Antibody edits against a bacterial Ohr subfamily peroxiredoxin

The target is a bacterial Ohr subfamily peroxiredoxin: MSDSLYTASVSVTHGRGGTARSDDGKLDVTLAPPAALGGDGAGTNPEQLFAAGFAACYLSALGAVARRARTKLPELSATSHVDLRRADDGGFELAVDIVVTVPADSVGQVRPLLAEAEKTCPYSRATRGNINVSIDVRGS

The starting antibody Fv, with each chain numbered sequentially: VH: EVQLVESGGGLVKPGGSLKLSCTASGFSLSEYHMSWVRQTPEKRLEWVAFIRRIEGSTYYPDTVKGRFTISRDNAENTLYLQMSSLKSEDTAIYYCARDHKKSLKYWGLGTTLTVSS VL: DIQMTQSPSSLSASLGGRVTITCKASQDINNYLAWYQHKPGKGPRLLIHYASRLQPGIPSRFSGSGSGRDYSFSISNLEPEDVATYYCLQGYEDLSFGAGTKLELK

Predicted complex (target, then binder):
């Protein structure tokens, strides 16, 4: 038995060339293919939306793991790289690299926590075993 | 078609240096994490170097850390392993391999390094 | 440093038979476990990733299972081309291989 805690609802028109709008209006963006895919770049795209969601979710999980391990960290930031690539079967798939940035003196405390955060992050759990996901930490 | 071709192996005396090359075709080296793995004379497989695709961060096991350096030249589509302070236990067949979902799917045929006095 | 204990180190089995090889990790590796076939003069061949996911083009008589620290690999209906050395690999933290299992027929 699973319990639902929250449901986000987003309406999308015209695919990569349209709009995406949440029921509560908090997400309201224009979609357009980037120049690398032949578009005019006048909007966001599914890869950017996935990158933002994954990074935010992972940082939240990392913060929770750090608190449980009694590691007190300043604000964490991350850069998420989401690659759209051709899969071995000829279809398309994603690959993800996330780089977490912490103060240089905190890298040694945070690096051991990355794997535990990956176990608990919902985006990591959703992608586990299916696509490349690589997560690293560096000092600012 | 994905291909990896290693070269640069040979005979080296202990304490010496050697640089291995791995030329990739069928894909861009900059798009994938890459590894060097060696097979010892005892037929054990050992990972010896890893480079991430985005930042180029590198990782090594303690057995070679400080002695081996992985690097790449994206313009030549070639991966390198610079080895120094070589020991007899570094004798092995060296493979380059491409990451595939935290495993290694595409491998070359290997190049042999022999370290003996 | 995650250690992989692979067993047996060698085995001999009849054509058409079934064999099972195991790998035990020194810690939970969250199913990041791959199985390879290696023949002399060639690079290792990836058979299974993520503990149980068969690579495209690999016959279904190869299978993998397990979780946590304990993983198994099986070949059914053994064929002559299955004579090889088999390795497990964990990709959870760094990379480490099992010591290998040499498979021979008869």
């Amino acid at each position: 038995m699973s319990d639902s805690l929250y449901t986000a609802s987003v309406s999308v028109t015209h695919g990569r060339g349209g709009t995406a709008r949440s029921d509560d209006g908090k997400l309201d963006v224009t979609l357009a293919p980037p120049a690398a895919l032949g578009g005019d770049g006048a909007g966001t795209n599914p890869e950017q939306l996935f990158a933002a969601g994954f990074a935010a979710c992972y940082l939240s999980a990392l913060g929770a793991v750090a608190r449980r391990a009694r590691t007190k960290l300043p604000e964490l930031s991350a850069t998420s790289h989401v690659d759209l690539r051709r899969a071995d079967d000829g279809g398309f798939e994603l690959a993800v690299d996330i780089v977490v940035t912490v103060p240089a003196d905190s890298v040694g405390q945070v690096r051991p926590l990355l794997a535990e955060a990956e176990k608990t992050c919902p985006y990591s759990r959703a992608t586990r075993g299916n696509i490349n996901v690589s997560i690293d930490v560096r000092g600012s | 078609e994905v291909q990896l071709v290693e070269s640069g192996g040979g005979l080296v005396k202990p304490g010496g240096s050697l640089k291995l090359s791995c030329t990739a075709s069928g894909f861009s080296l900059s798009e994938y994490h890459m590894s060097w793995v060696r097979q010892t004379p005892e037929k054990r497989l050992e990972w010896v170097a890893f480079i991430r695709r985005i930042e180029g961060s590198t990782y090594y096991p303690d057995t070679v850390k400080g002695r081996f350096t992985i690097s790449r030249d994206n313009a030549e589509n070639t991966l390198y392993l610079q080895m120094s302070s070589l020991k007899s236990e570094d004798t092995a067949i060296y493979y380059c391999a491409r990451d595939h979902k935290k495993s290694l799917k595409y491998w070359g045929l290997g190049t042999t390094l022999t370290v003996s006095s | 440093d995650i250690q992989m204990t692979q067993s047996p180190s060698s085995l001999s089995a009849s054509l058409g038979g079934r064999v099972t090889i195991t790998c035990k990790a020194s810690q939970d590796i969250n199913n990041y476990l791959a199985w390879y076939q290696h023949k002399p003069g060639k690079g290792p061949r990836l058979l299974i990733h993520y503990a149980s996911r068969l690579q495209p083009g690999i016959p279904s008589r190869f299978s993998g299972s397990g979780s946590g620290r304990d993983y198994s690999f099986s070949i059914s209906n053994l064929e002559p081309e299955d004579v090889a050395t088999y390795y497990c690999l964990q990709g959870y933290e760094d990379l480490s291989f099992g010591a290998g299992t040499k498979l021979e027929l008869k």

All structures and effects on binding here are computed predictions, not measurements.

Take heavy R52K, in CDR-H2. The starting design has no reliable placement on the target, so heavy Arg52 has no contacts to describe. Would you tag this mutant's predicted binding as better, worse or a tie?

Result: better. Heavy Lys52 hydrogen-bonds to target Ser134 and the backbone of Ile135, and forms a salt bridge with Asp136. Its compact charged tip may fit this strand better than arginine's broad one. This mutant becomes the parent sequence.

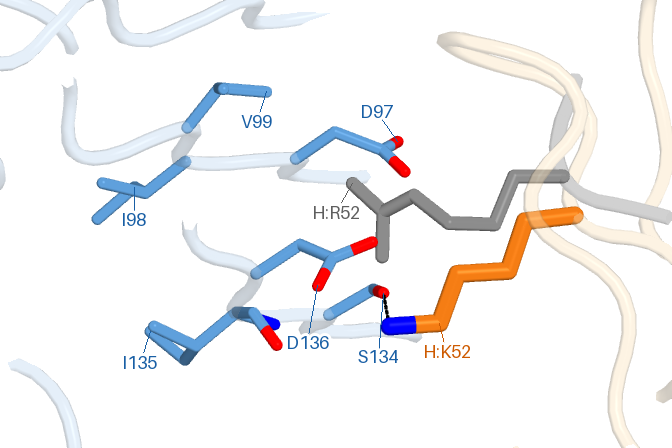
Heavy R52K near target Ser134, Ile135 and Asp136, with the old side chain gray, the new one orange and target residues blue. Only one of the repeated predictions is pictured each time, with dashes for its possible hydrogen bonds; the text counts only contacts that most of the models share.

Consider heavy Y32F, H33Y and I54V together. Heavy Tyr32 rests against target Arg85, heavy His33 grazes target Asp97 and Ser134, and heavy Ile54 lies against target His81 and Asp97. Is the mutant predicted to bind more or less avidly than the parent sequence?

Result: far less avidly. The antibody can no longer be placed reliably. A lost hydroxyl at heavy 32, crowding at 33 or reduced packing at 54 could each contribute, but we cannot separate them. The parent sequence stays.

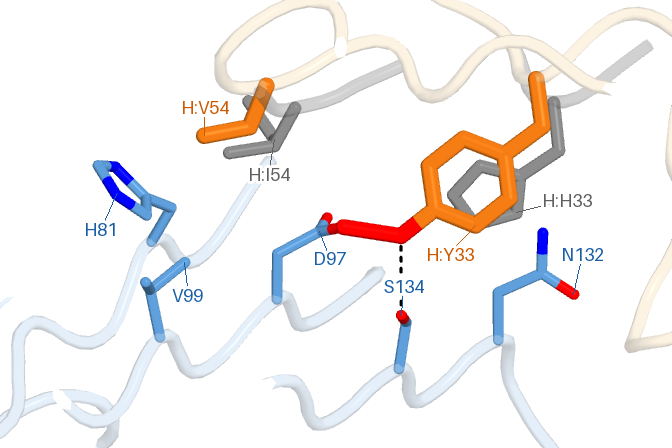
Heavy H33Y and I54V near target His81, Asp97 and Ser134.

Light E93D shortens a CDR-L3 glutamate that has no lasting contact with the target. Is there any predicted binding penalty?

Result: none, and no bonus either. The aspartate also stays clear of the target and keeps the charge, so probably little changes. The edit is not kept.

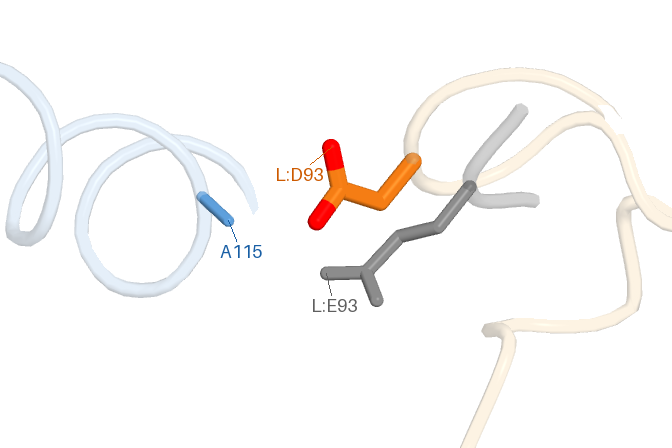
Light E93D near target Ala115.

Heavy E55L replaces a CDR-H2 glutamate that forms a salt bridge with target Arg138. Is modelled binding diminished?

Result: no, it is enhanced. Heavy Leu55 lies against target Val99, Asp136 and Arg138. Heavy Lys52 loses its salt bridge, and heavy Glu31 comes close to the like-charged target Asp83. Covering valine and the hydrocarbon stem of arginine apparently outweighs these costs. The edit joins the parent sequence.

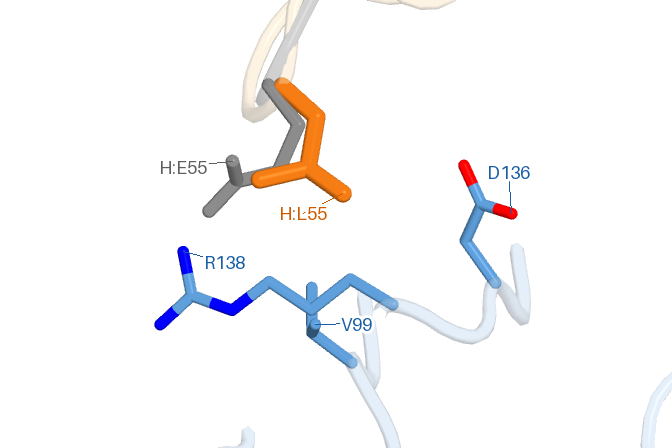
Heavy E55L near target Val99, Asp136 and Arg138.

Now combine heavy Y59L, heavy K102R and light N31G. Heavy Tyr59 brushes target Arg111 and Asp136, heavy Lys102 in CDR-H3 brushes target Asn132 and Val133, and light Asn31 has no stable contact. Is the binding prediction better, worse or tied?

Result: better. Heavy Arg102 forms a salt bridge with target Glu118 and hydrogen-bonds to the Val133 backbone, while the other new residues make no lasting contact. Light Asp28 pairs with target Lys119, light His49 bonds to the target Gly129 backbone, and heavy Glu31 no longer crowds target Asp83. Arginine's ability to reach both helix and strand is a plausible explanation, though no mutant isolates it. All three edits carry forward.

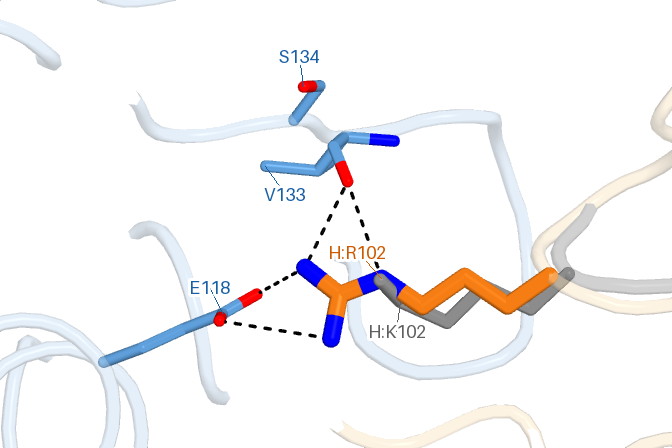
Heavy K102R near target Glu118 and Val133.

Next door is heavy K101M. Heavy Lys101 forms a salt bridge with target Glu93, lies along Asn130 and Ile131, and hydrogen-bonds to the Asn130 backbone, while its own backbone bonds to target Asn132. Should we expect more or less avid binding?

Result: less avid, by prediction. Methionine keeps the packing and the bond to target Asn132, but loses the salt bridge and the bond to Asn130. The charged tip therefore seems to matter. The lysine stays.

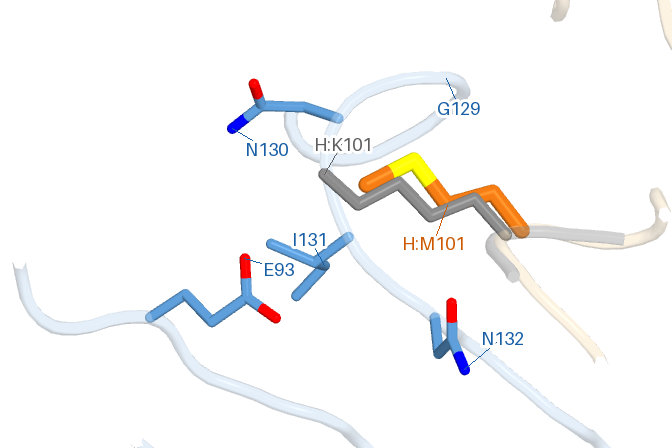
Heavy K101M near target Glu93, Asn130, Ile131 and Asn132.

Try heavy H33N with heavy K52Y. In the parent sequence, heavy His33 leans on target Ser134, while heavy Lys52 bonds to the target Ile135 backbone and again pairs with Asp136. Does the pair carry a computed binding penalty?

Result: none; it brings a bonus. Heavy Asn33 hydrogen-bonds to target Ser134, and heavy Tyr52 keeps the backbone bond while covering target Ile135 and Asp136. Light Asn30 and Tyr50 gain hydrogen bonds to target Arg128, and heavy Leu59 meets target Arg111, though heavy Asp99 loses a bond to target Asn132 and heavy Leu55 leaves target Val99. Added packing and hydrogen bonding plausibly repay the lost salt bridge. Both edits enter the parent sequence, sharing the credit.

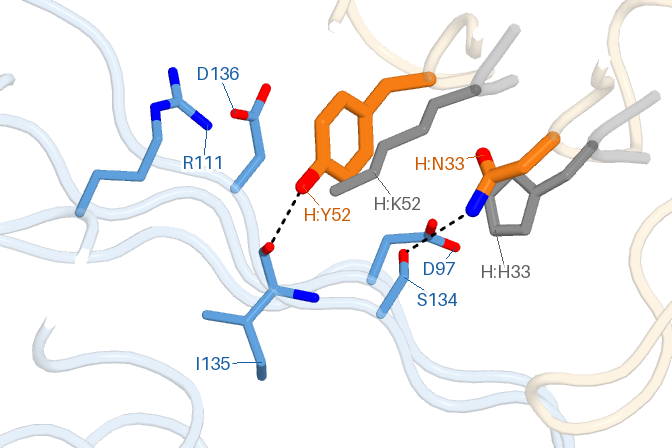
Heavy K52Y and H33N near target Ser134, Ile135 and Asp136.

Heavy Y52P and L59Y replace that tyrosine on target Ile135 and Asp136, and the leucine against target Arg111. Is predicted binding diminished?

Result: yes, greatly. Heavy Pro52 makes no stable contact, and heavy Leu55 and Ser57 lose their side-chain holds on target Arg138 and Asp136. Heavy Tyr59 does hydrogen-bond to target Arg111 and Asp136, but new bonds do not guarantee a gain. Proline is the likelier cause, since it cannot donate a hydrogen bond and may distort CDR-H2, but it is not tested alone. Neither edit is kept.

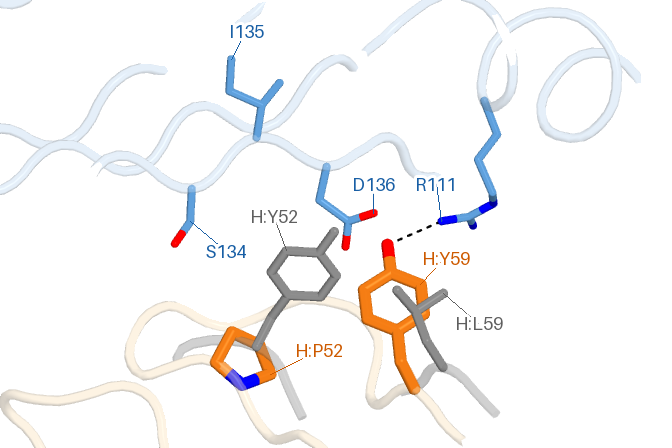
Heavy L59Y and Y52P near target Arg111, Ile135 and Asp136.

Heavy N33G removes the CDR-H1 side chain that hydrogen-bonds to target Ser134. Which tag fits the modelled binding: better, worse or tie?

Result: worse. Glycine makes no lasting contact. Heavy Tyr52 now touches target Ser134, but heavy Arg53 loses a salt bridge with target Asp83 and heavy Leu59 leaves target Arg111. The asparagine's bond probably helps hold the heavy loops in position, and the parent sequence retains it.

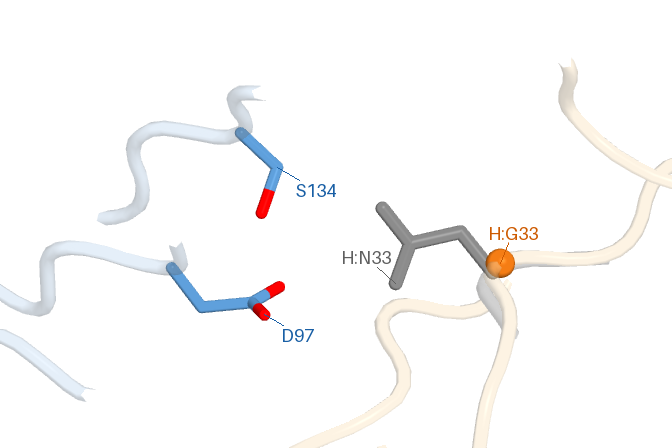
Heavy N33G near target Asp97 and Ser134.

Consider heavy I54R, heavy Y106R and light D28T. Heavy Ile54 covers target His81, Asp97 and Val99, heavy Tyr106 skims target Asp88, and light Asp28 forms a salt bridge with target Lys119. Is this mutant predicted to bind more or less avidly?

Result: less avidly. Heavy Arg54 gains salt bridges with target Asp83 and Asp97 but leaves Val99, heavy Arg106 finds no steady partner, and light Thr28 only grazes target Lys119. Light-chain hydrogen bonds to target Arg128 and Glu116 also disappear. A looser light chain may outweigh the new charge pairs, though no single edit can be blamed. All three are dropped.

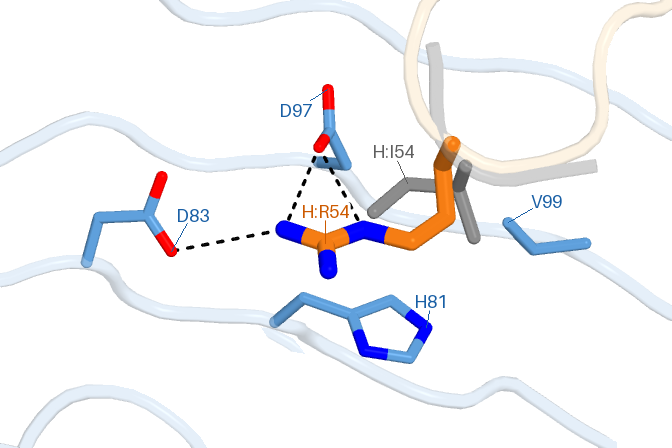
Heavy I54R near target His81, Asp83, Asp97 and Val99.

Heavy L55W enlarges the residue resting on target Arg138. Any penalty in predicted binding?

Result: yes, a penalty. The tryptophan touches target Val99 instead, while heavy Tyr52 loses its packing against target Ile135 and heavy Leu59 leaves target Arg111. Leucine does better here than either glutamate or tryptophan, suggesting a site for a nonpolar side chain of moderate size. Leucine stays.

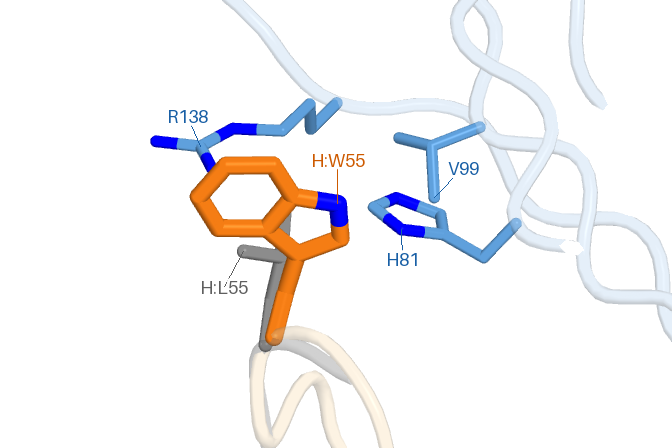
Heavy L55W near target His81, Val99 and Arg138.

Light Y50V, in CDR-L2, replaces a tyrosine that hydrogen-bonds to target Arg128 and lies against Arg128 and Gly129. Is computed binding diminished?

Result: no, it is enhanced. Light Val50 touches only target Gly129, and the backbone of light Asn30 gains a bond to target Arg128. The smaller residue may let this target loop settle more comfortably, but the contacts do not clearly explain the gain. The edit joins the parent sequence.

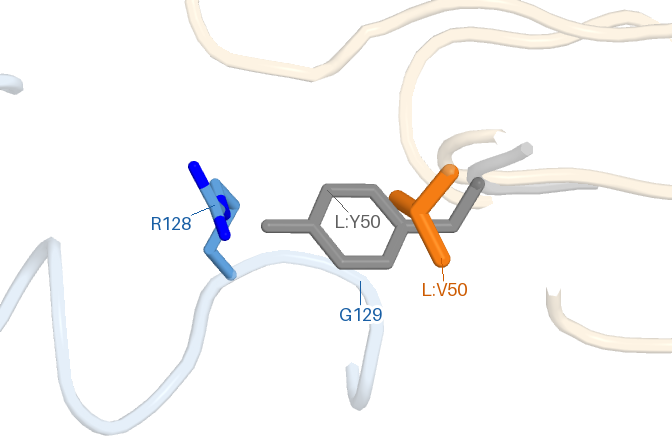
Light Y50V near target Arg128 and Gly129.

Take heavy N33A with light N30G. Heavy Asn33 bonds to target Ser134, while light Asn30 rests against target Lys119 and bonds through its backbone to target Arg128. Better, worse or a tie for predicted binding?

Result: far worse. Heavy Ala33 has no stable contact, and light Gly30 keeps only the backbone bond. Losing the bond to target Ser134 probably hurts, as with heavy N33G, and lost packing or added flexibility in CDR-L1 may compound it. The parent sequence is unchanged.

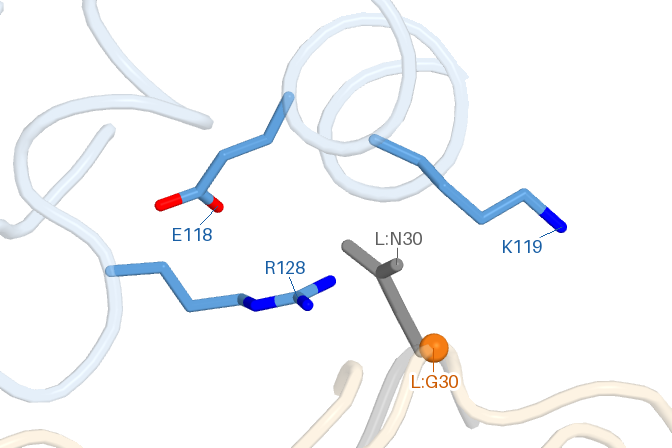
Light N30G near target Lys119 and Arg128.

Light E93D returns in the current parent sequence, where the glutamate just brushes target Ala115. Is modelled binding more or less avid?

Result: about equally avid. Aspartate makes the same glancing contact, suggesting that the length of this acid matters little. Glutamate stays.

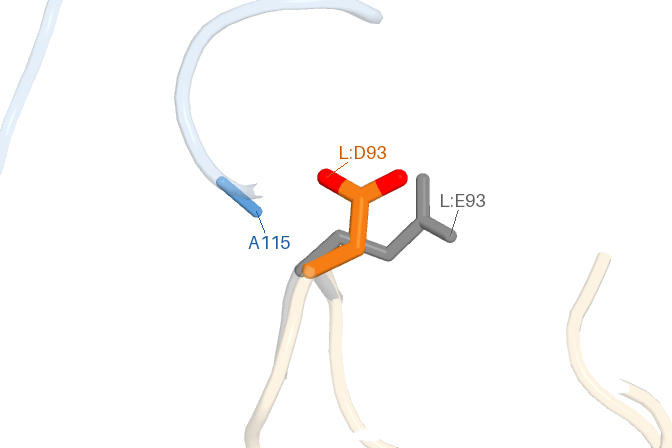
Light E93D near target Ala115.

Heavy S57H replaces a CDR-H2 serine that hydrogen-bonds to target Asp136. Is a binding penalty predicted?

Result: none, and no bonus either. Histidine keeps the bond and adds packing against target Asp136 and Arg138. The shared hydrogen bond may be what counts, since the extra contact brings no evident gain. Serine stays.

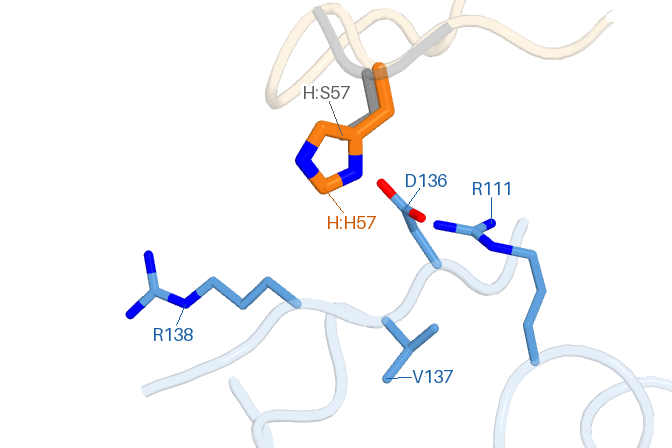
Heavy S57H near target Asp136 and Arg138.

The best design overall is the parent sequence left by light Y50V. Relative to the start, it carries heavy H33N, R52Y, E55L, Y59L and K102R, and light N31G and Y50V. It has a confidently modelled interface and is predicted to bind far better than the start.

Its sequence is: VH: EVQLVESGGGLVKPGGSLKLSCTASGFSLSEYNMSWVRQTPEKRLEWVAFIYRILGSTLYPDTVKGRFTISRDNAENTLYLQMSSLKSEDTAIYYCARDHKRSLKYWGLGTTLTVSS VL: DIQMTQSPSSLSASLGGRVTITCKASQDINGYLAWYQHKPGKGPRLLIHVASRLQPGIPSRFSGSGSGRDYSFSISNLEPEDVATYYCLQGYEDLSFGAGTKLELK

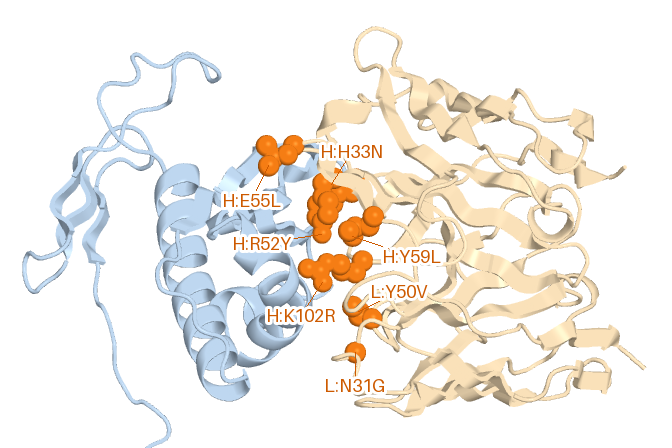
The whole final complex, with the target pale blue, the binder pale orange and side chains that differ from the start as orange spheres.

So what does this target want? Along its strand from Val133 to Asp136, the predictions favor hydrogen-bonding partners: asparagine at heavy 33, tyrosine at heavy 52, serine or histidine at heavy 57, and arginine at heavy 102, which also reaches target Glu118. They favor a positive lysine at heavy 101 beside target Asn130, and a medium nonpolar side chain at heavy 55 against target Arg138. Heavy Ile54 covers target His81 and Asp97, though its replacements are tested only with other edits.

On the light chain, the predictions favor valine over tyrosine at 50, beside target Gly129. With less certainty, they support keeping light Asp28 and Asn30 against target Lys119, while light 93 accepts either acid.

They disfavor removing the polar side chain at heavy 33, neutralizing heavy 101 and adding bulk at heavy 55, and they cast suspicion on proline at heavy 52. An extra salt bridge or hydrogen bond is not enough to improve the prediction when contacts elsewhere give way.